The starting design is an 83-residue helical minibinder, and its target is a DUF2019 domain-containing protein from Flavobacteriaceae.

Target sequence: MTIKDIKIALEIFEEACIKHAEATEKGDYKTANKYYTKIVKVAKFLKEENAITNLKNYLSSPFVGVRLWAGYYWLTINEQEGIKVLKEIVNSPTIHSLTAETTLSEWKRGNLKIW

Starting design: MLRERARRFLRRFARRFRRWARRHGKREPTDEDVLEFAREHREELEEIADEEGVGGLAYVYEMDEFESRTFLGKVRQYAEELA

Computed backbone of the complex, before any changes:
Amino acid sequence: MTIKDIKIALEIFEEACIKHAEATEKGDYKTANKYYTKIVKVAKFLKEENAITNLKNYLSSPFVGVRLWAGYYWLTINEQEGIKVLKEIVNSPTIHSLTAETTLSEWKRGNLKIW
Amino acid sequence: MLRERARRFLRRFARRFRRWARRHGKREPTDEDVLEFAREHREELEEIADEEGVGGLAYVYEMDEFESRTFLGKVRQYAEELA
């Protein structure tokens, strides 16, 4: 797998996270589910390529959907950094704060199966 | 705020779910129980969601695992708090 393929995967991840969050806000579950599948597949590809650390710059993305998903996967890289990102979302007025809160709770309970 | 309206919807959802769960003898309700309730009471949940201005949340039971785990878990949590 080439560096170009990883760059393409990161671009797909970013777009899919943005679209997933937008669809969730609208209750458009068919579109949200479509992008959920893309995110999971691309994340699995990045993991298999030992490239999950390439999500680092997404932890500070201006798009809450990107921060949420990147923070979620980042829990498996550096727990404290992932927790920090997700906590910042918890403290925001967006509906996605509920998802961030649950993600942290399930992680703390040992119930979150990311891989 | 949208976050607070979503919480109000989920609490109203949970209150109705708790009542339903008691009638059906569900001592430790599961996500599957919440799904069963939600599918059987779709129109009622749509009405509540409209009243709270969060119409999209009436369909949490159709969402992917990432989002549905959140909202189903919150319903169960709030139902336990009411017990």

The binder's fifth helix lies across the target, setting F66 against target Y36, L68, W69, Y72 and T99. In the loop just before it, binder D64 hydrogen-bonds to target H20 and, through the backbone, N33. From the first and fourth helices, binder L2, A6 and L57 gather around target I95, while binder R7 and K74 form salt bridges with target E101.

Every structure and effect on binding here is computed, not measured. Each mutant is compared with the parent sequence, the best design up to that point.

## Mutant 1: position 59

What does Y59W do in the fourth helix?

Prediction: Computed binding goes down sharply. The tyrosine only grazes target G27 and Y29, yet with tryptophan the binder has no reliable placement. The larger ring may not fit, though such light contacts explain little.

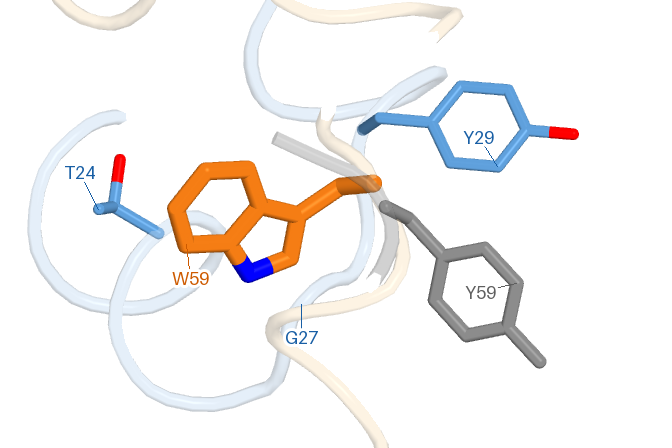
Y59W near target T24, G27 and Y29, with the old side chain gray, the new one orange and target residues blue. In every panel, a dashed line is a polar contact in that particular model; only those that persist from model to model count as bonds in the text.

## Mutant 2: positions 64 and 74

How does D64L+K74R fare?

Prediction: The pair is predicted to weaken binding greatly, and docking becomes uncertain. Leucine cannot make the aspartate's hydrogen bond to target H20, while arginine keeps the positive charge facing target E101. That makes D64L the likelier cause, although the two are not separated.

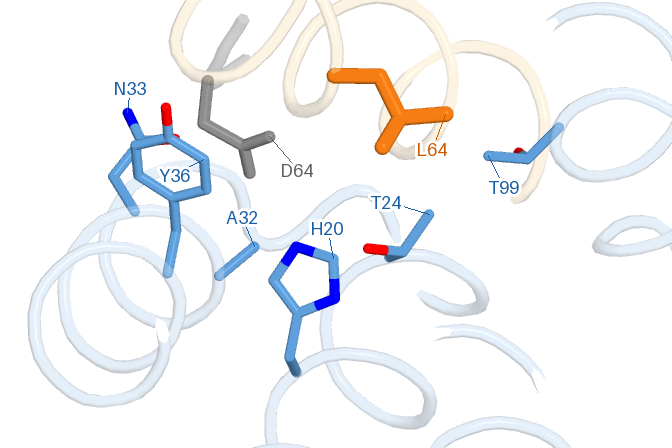
D64L, laid onto the parent's pose, near target H20, N33 and Y36.

## Mutant 3: positions 57, 67 and 70

What happens with L57M+E67Q+T70Y?

Prediction: This mutant is superior by the score and becomes the parent sequence. Methionine still rests on target I95. Glutamine keeps the glutamate's hydrogen bond to target T99 and adds one to T24. Tyrosine meets the same target residues as threonine, L98, T99 and T102, with a broader surface. Binder Y59 also settles against target G27, and binder R69 against target T102 and E106. No single mutation can claim the gain.

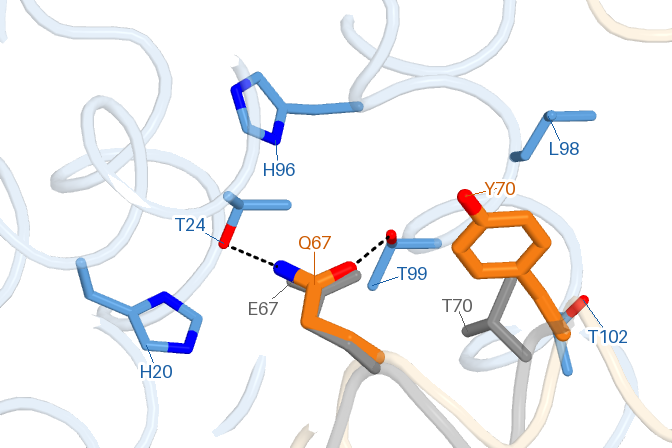
E67Q and T70Y among target H20, T24, L98, T99 and T102.

## Mutant 4: positions 62, 64 and 74

Where does E62A+D64K+K74H lead?

Prediction: Computed binding falls steeply, and no convincing complex emerges. Alanine removes most of a side chain that lay on target Y29, lysine reverses the charge beside target H20, and mostly neutral histidine is a poor salt-bridge partner for target E101. Any of these could contribute.

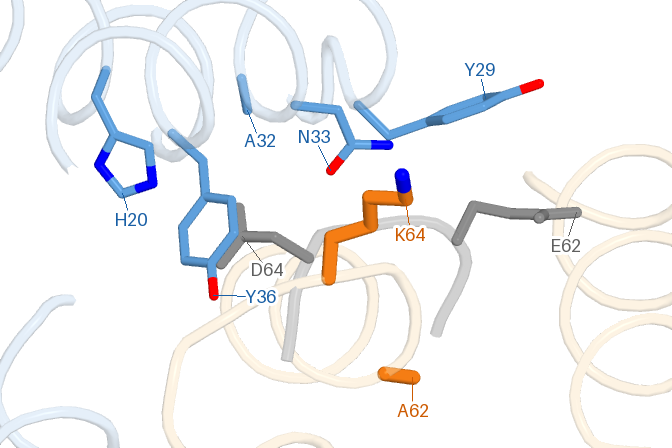
D64K and E62A near target H20, Y29, N33 and Y36.

## Mutant 5: position 1

Does M1E make a difference?

Prediction: Computed binding stays about level, and the parent keeps M1. Methionine only brushes target P93, and glutamate finds no lasting partner, so this terminus seems to contribute little.

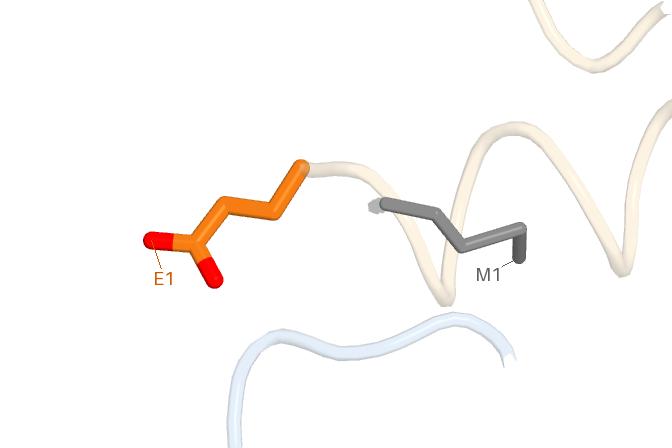
M1E, with the old binder laid onto the new pose and no target residue close enough to draw.

## Mutant 6: positions 6 and 67

What comes of A6I+Q67Y?

Prediction: The mutant is far inferior by the score, with no dependable binding position. The alanine in this parent just reaches target L98, while the glutamine hydrogen-bonds to target T24 and T99. A rigid ring probably cannot reproduce those bonds, and isoleucine may add crowding.

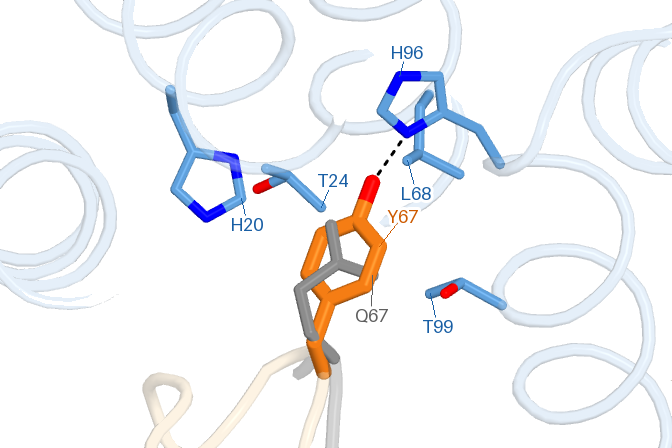
Q67Y near target H20, T24 and T99.

## Mutant 7: position 56

How does the fourth helix take G56P?

Prediction: Proline is predicted to strengthen binding and is carried forward. Glycine only skimmed target residues T24 through G27, whereas the proline ring sits against target E25 and K26. Binder R3 also gains a salt bridge to target E101. Added surface and a stiffer backbone are both plausible reasons.

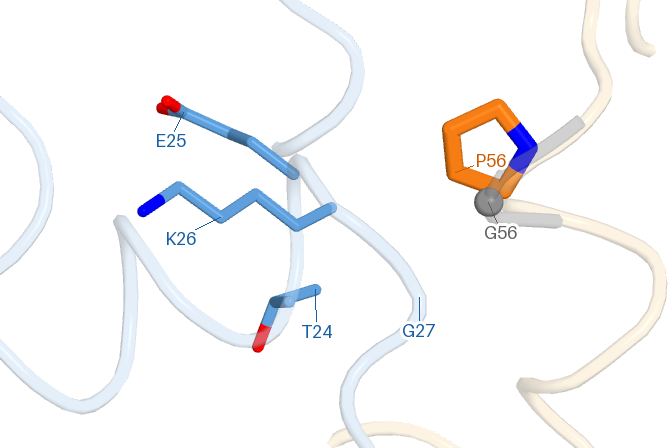
G56P beside target T24, E25, K26 and G27.

## Mutant 8: position 64

What is the effect of D64N?

Prediction: Computed binding goes down. Asparagine keeps the contact with target Y36 and the backbone bond to target N33, adding another bond to N33, but loses target H20. Binder Q67 bonds to that histidine instead of target T99, and binder M57 leaves target I95. Since the two side chains are nearly the same shape, aspartate's charge or hydrogen-bonding pattern probably matters.

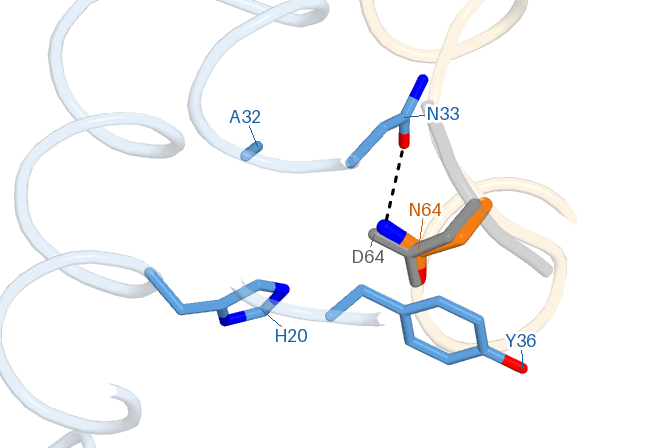
D64N among target H20, A32, N33 and Y36.

## Mutant 9: positions 63 and 65

What does M63K+E65D bring?

Prediction: A large loss of binding is predicted, with the binder's placement left in doubt. Methionine lay across target T24, G27 and Y29, an uncharged patch that may suit lysine poorly. The glutamate only lightly touched target Y36, but shortening it could matter too.

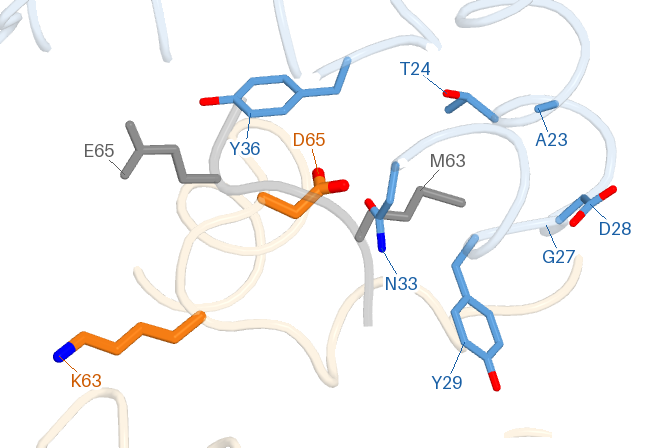
M63K and E65D, laid onto the parent's pose, near target T24, Y29 and Y36.

## Mutant 10: positions 3 and 73

How does R3L+G73A compare?

Prediction: Computed binding goes up, and both mutations join the parent sequence. Leucine simply leans on target S97, giving up arginine's hydrogen bonds to target S97 and the V90 backbone, and its salt bridge to target E101. Alanine grazes target T102, where glycine had no steady contact. These contacts do not explain the gain, though alanine may stabilize the fifth helix.

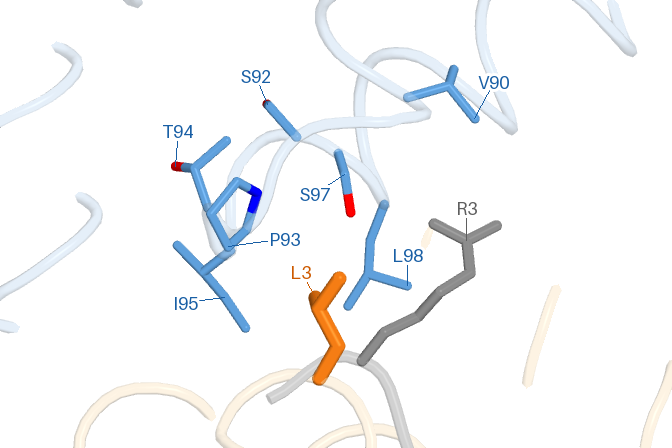
R3L near target V90, S97 and L98.

## Mutant 11: position 70

What follows from Y70V?

Prediction: Valine is predicted to weaken binding substantially. It keeps target L98 and T99 but loses T102, which both tyrosine and the original threonine reached. The binder also shifts, with its P56 trading target E25 and K26 for G27. Covering all of the L98, T99 and T102 patch seems to matter.

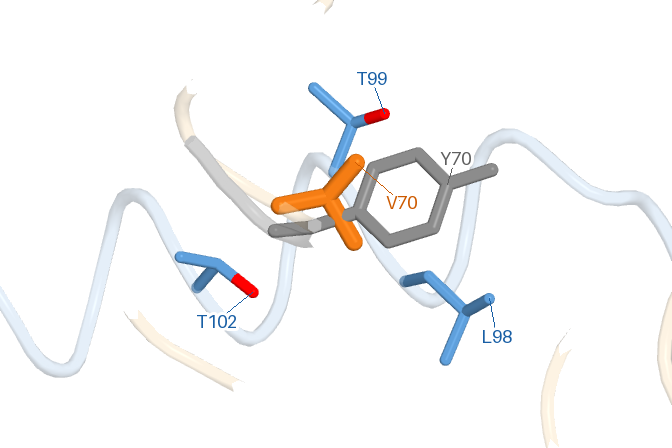
Y70V against target L98, T99 and T102.

## Mutant 12: positions 2 and 3

What does L2F+L3N do in the first helix?

Prediction: The pair is much inferior by the score. Phenylalanine keeps the leucine's contact with target I95 and adds T94, while asparagine lets go of target S97. Either that loss or an awkward fit for the ring could be responsible.

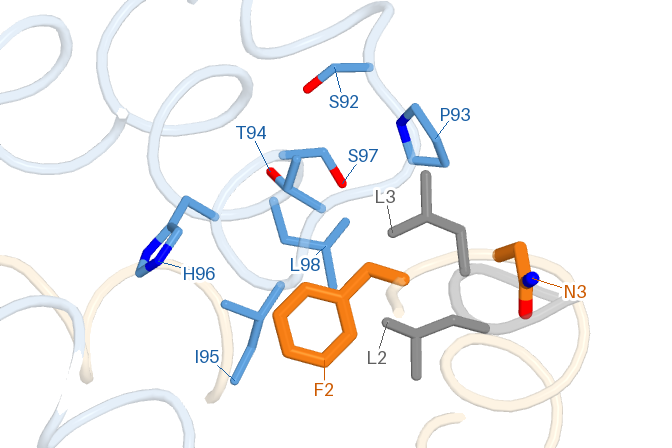
L2F and L3N near target T94, I95 and S97.

## Mutant 13: positions 65, 66 and 70

How does the fifth helix respond to E65Q+F66Q+Y70A?

Prediction: Computed binding drops heavily, and the complex is no longer well defined. In the parent, E65 hydrogen-bonds to target Y36, F66 nestles among target Y36, L68, W69 and Y72, and Y70 covers target L98, T99 and T102. Removing both rings likely strips away much of the hydrophobic core of the interface.

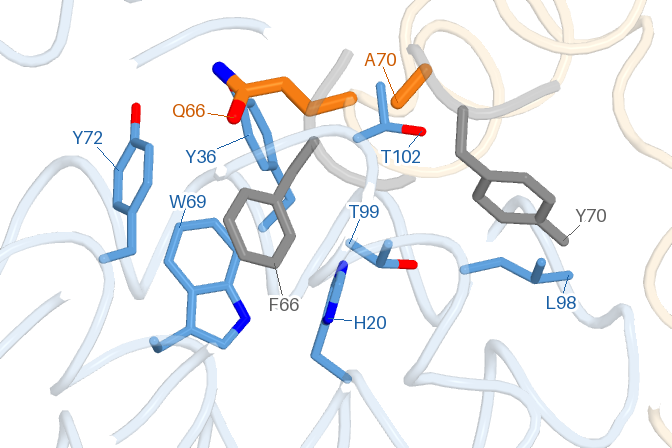
F66Q and Y70A, laid onto the parent's pose, near target Y36, W69, Y72 and L98.

## Mutant 14: positions 70 and 74

And what about Y70D+K74A?

Prediction: These mutations are predicted to weaken binding severely, leaving no trustworthy docking. Aspartate replaces a ring with a short, charged group beside target L98, and alanine cannot form the salt bridge to target E101. Both plausibly hurt.

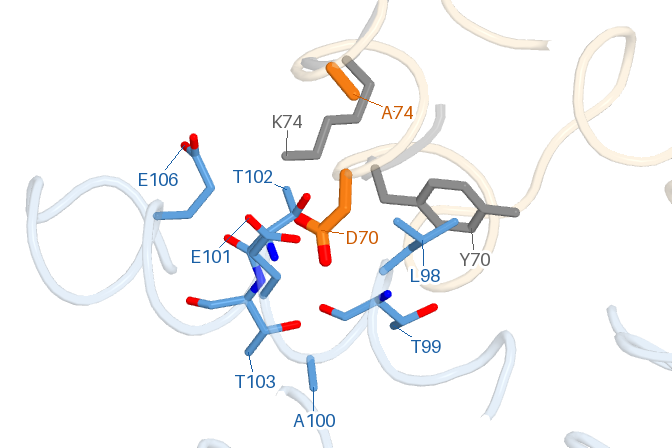
Y70D and K74A, laid onto the parent's pose, near target L98, E101 and T102.

## Mutant 15: positions 3, 64 and 65

What results from L3R+D64L+E65P?

Prediction: The mutant is far inferior by the score and finds no reliable position. Arginine, replacing the leucine on target S97, was compatible with docking earlier. Suspicion therefore falls on the other two, which remove the side chains that hydrogen-bond to target H20 and Y36.

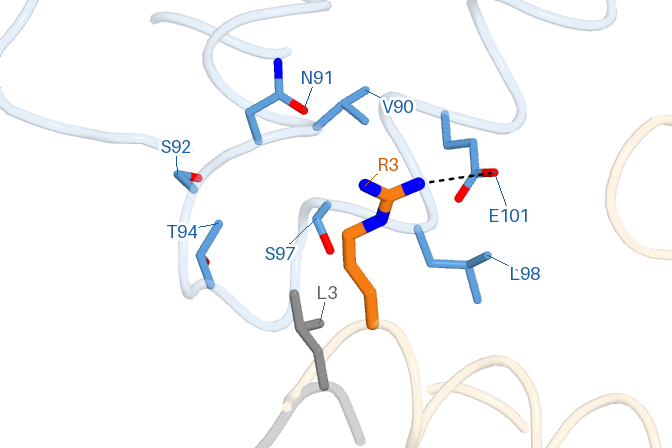
L3R near target V90, S97 and E101.

## Mutant 16: position 67

What does Q67L change?

Prediction: Computed binding goes down a long way. Leucine still touches target H20 and T24, but loses contact with T99 and cannot hydrogen-bond to either threonine. Binder E65 also loses its bond to target Y36, and binder K74 its bridge to target E101. The site appears to need a flexible polar side chain.

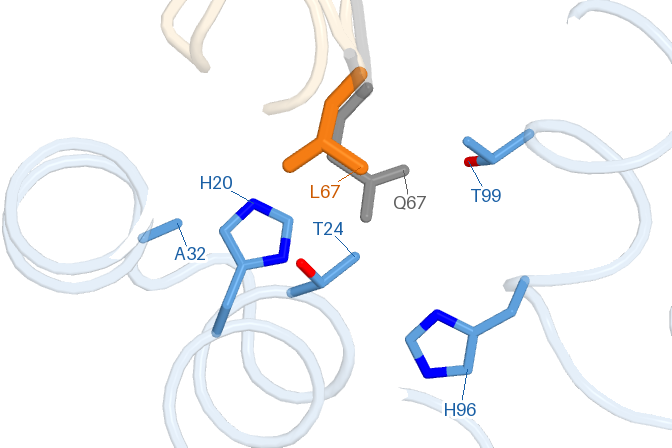
Q67L among target H20, T24 and T99.

## Mutant 17: positions 7, 63 and 69

How does R7I+M63F+R69M turn out?

Prediction: The trio is predicted to weaken binding greatly. F63 extends methionine's patch to target D28 and A32, and M69 adds target T103 and L112 to arginine's T102 and E106. However, I7 loses the salt bridge to target E101, binder Q67 loses its bond to target T24, and binder P56 and Y59 slip off target E25 and G27. Wider nonpolar contact apparently does not compensate.

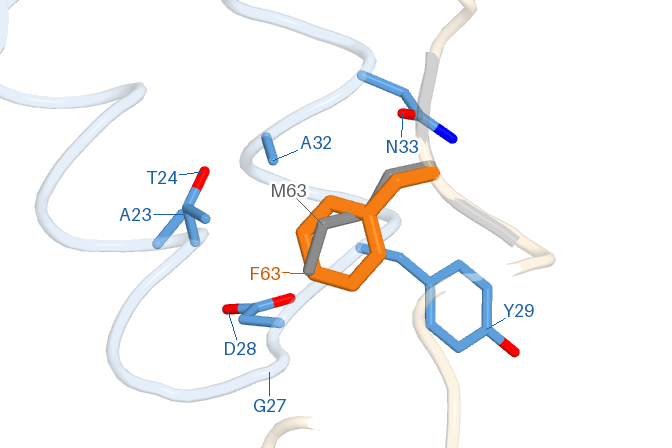
M63F near target T24, G27, D28, Y29 and A32.

## Mutant 18: positions 2 and 74

What is the outcome of L2A+K74R?

Prediction: Computed binding declines sharply. Arginine preserves lysine's salt bridge to target E101, whereas alanine loses leucine's hold on target I95. That points toward L2A, although K74R is never tested alone.

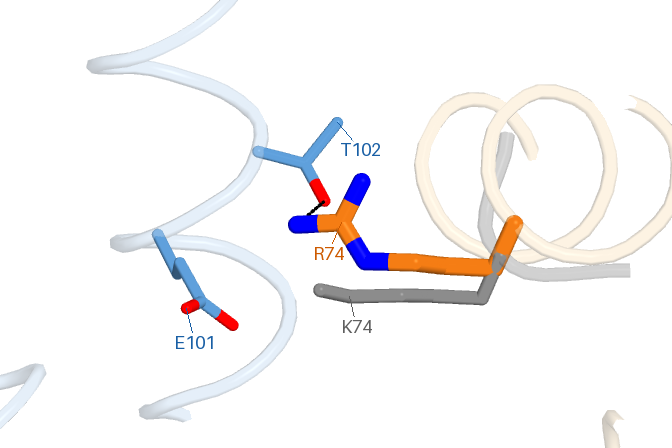
K74R beside target E101 and T102.

## The resulting design

The best design is mutant 10, which carries R3L+G56P+L57M+E67Q+T70Y+G73A and is predicted to bind far better than the start, with a confidently modelled interface.

Final design: MLLERARRFLRRFARRFRRWARRHGKREPTDEDVLEFAREHREELEEIADEEGVGPMAYVYEMDEFQSRYFLAKVRQYAEELA

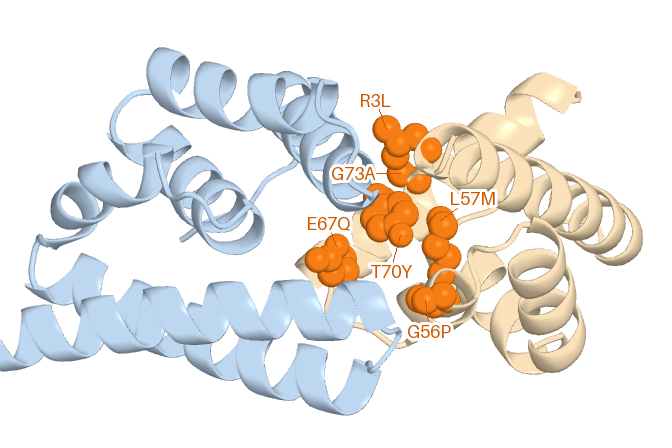
The whole final complex, with the target pale blue, the binder pale orange and the changed side chains as orange spheres.

## What this target wants

The predictions favor a mix of hydrophobic packing and well-placed polar groups. Single mutations give the clearest evidence: aspartate at binder position 64 for target H20, glutamine at 67 for target T24 and T99, tyrosine at 70 across target L98, T99 and T102, and proline at 56 against target E25 and K26.

Combined mutations suggest, less firmly, keeping an aromatic ring at binder position 66 among target Y36, L68, W69 and Y72, leucine at 2 on target I95, methionine at 63 on target Y29, and positive charges at 7 and 74 facing target E101.

The predictions argue against tryptophan at binder position 59, replacing the aspartate at 64, a nonpolar residue at 67 and valine at 70. Extra hydrophobic contact looks like a poor trade when it costs the interface its central hydrogen bonds.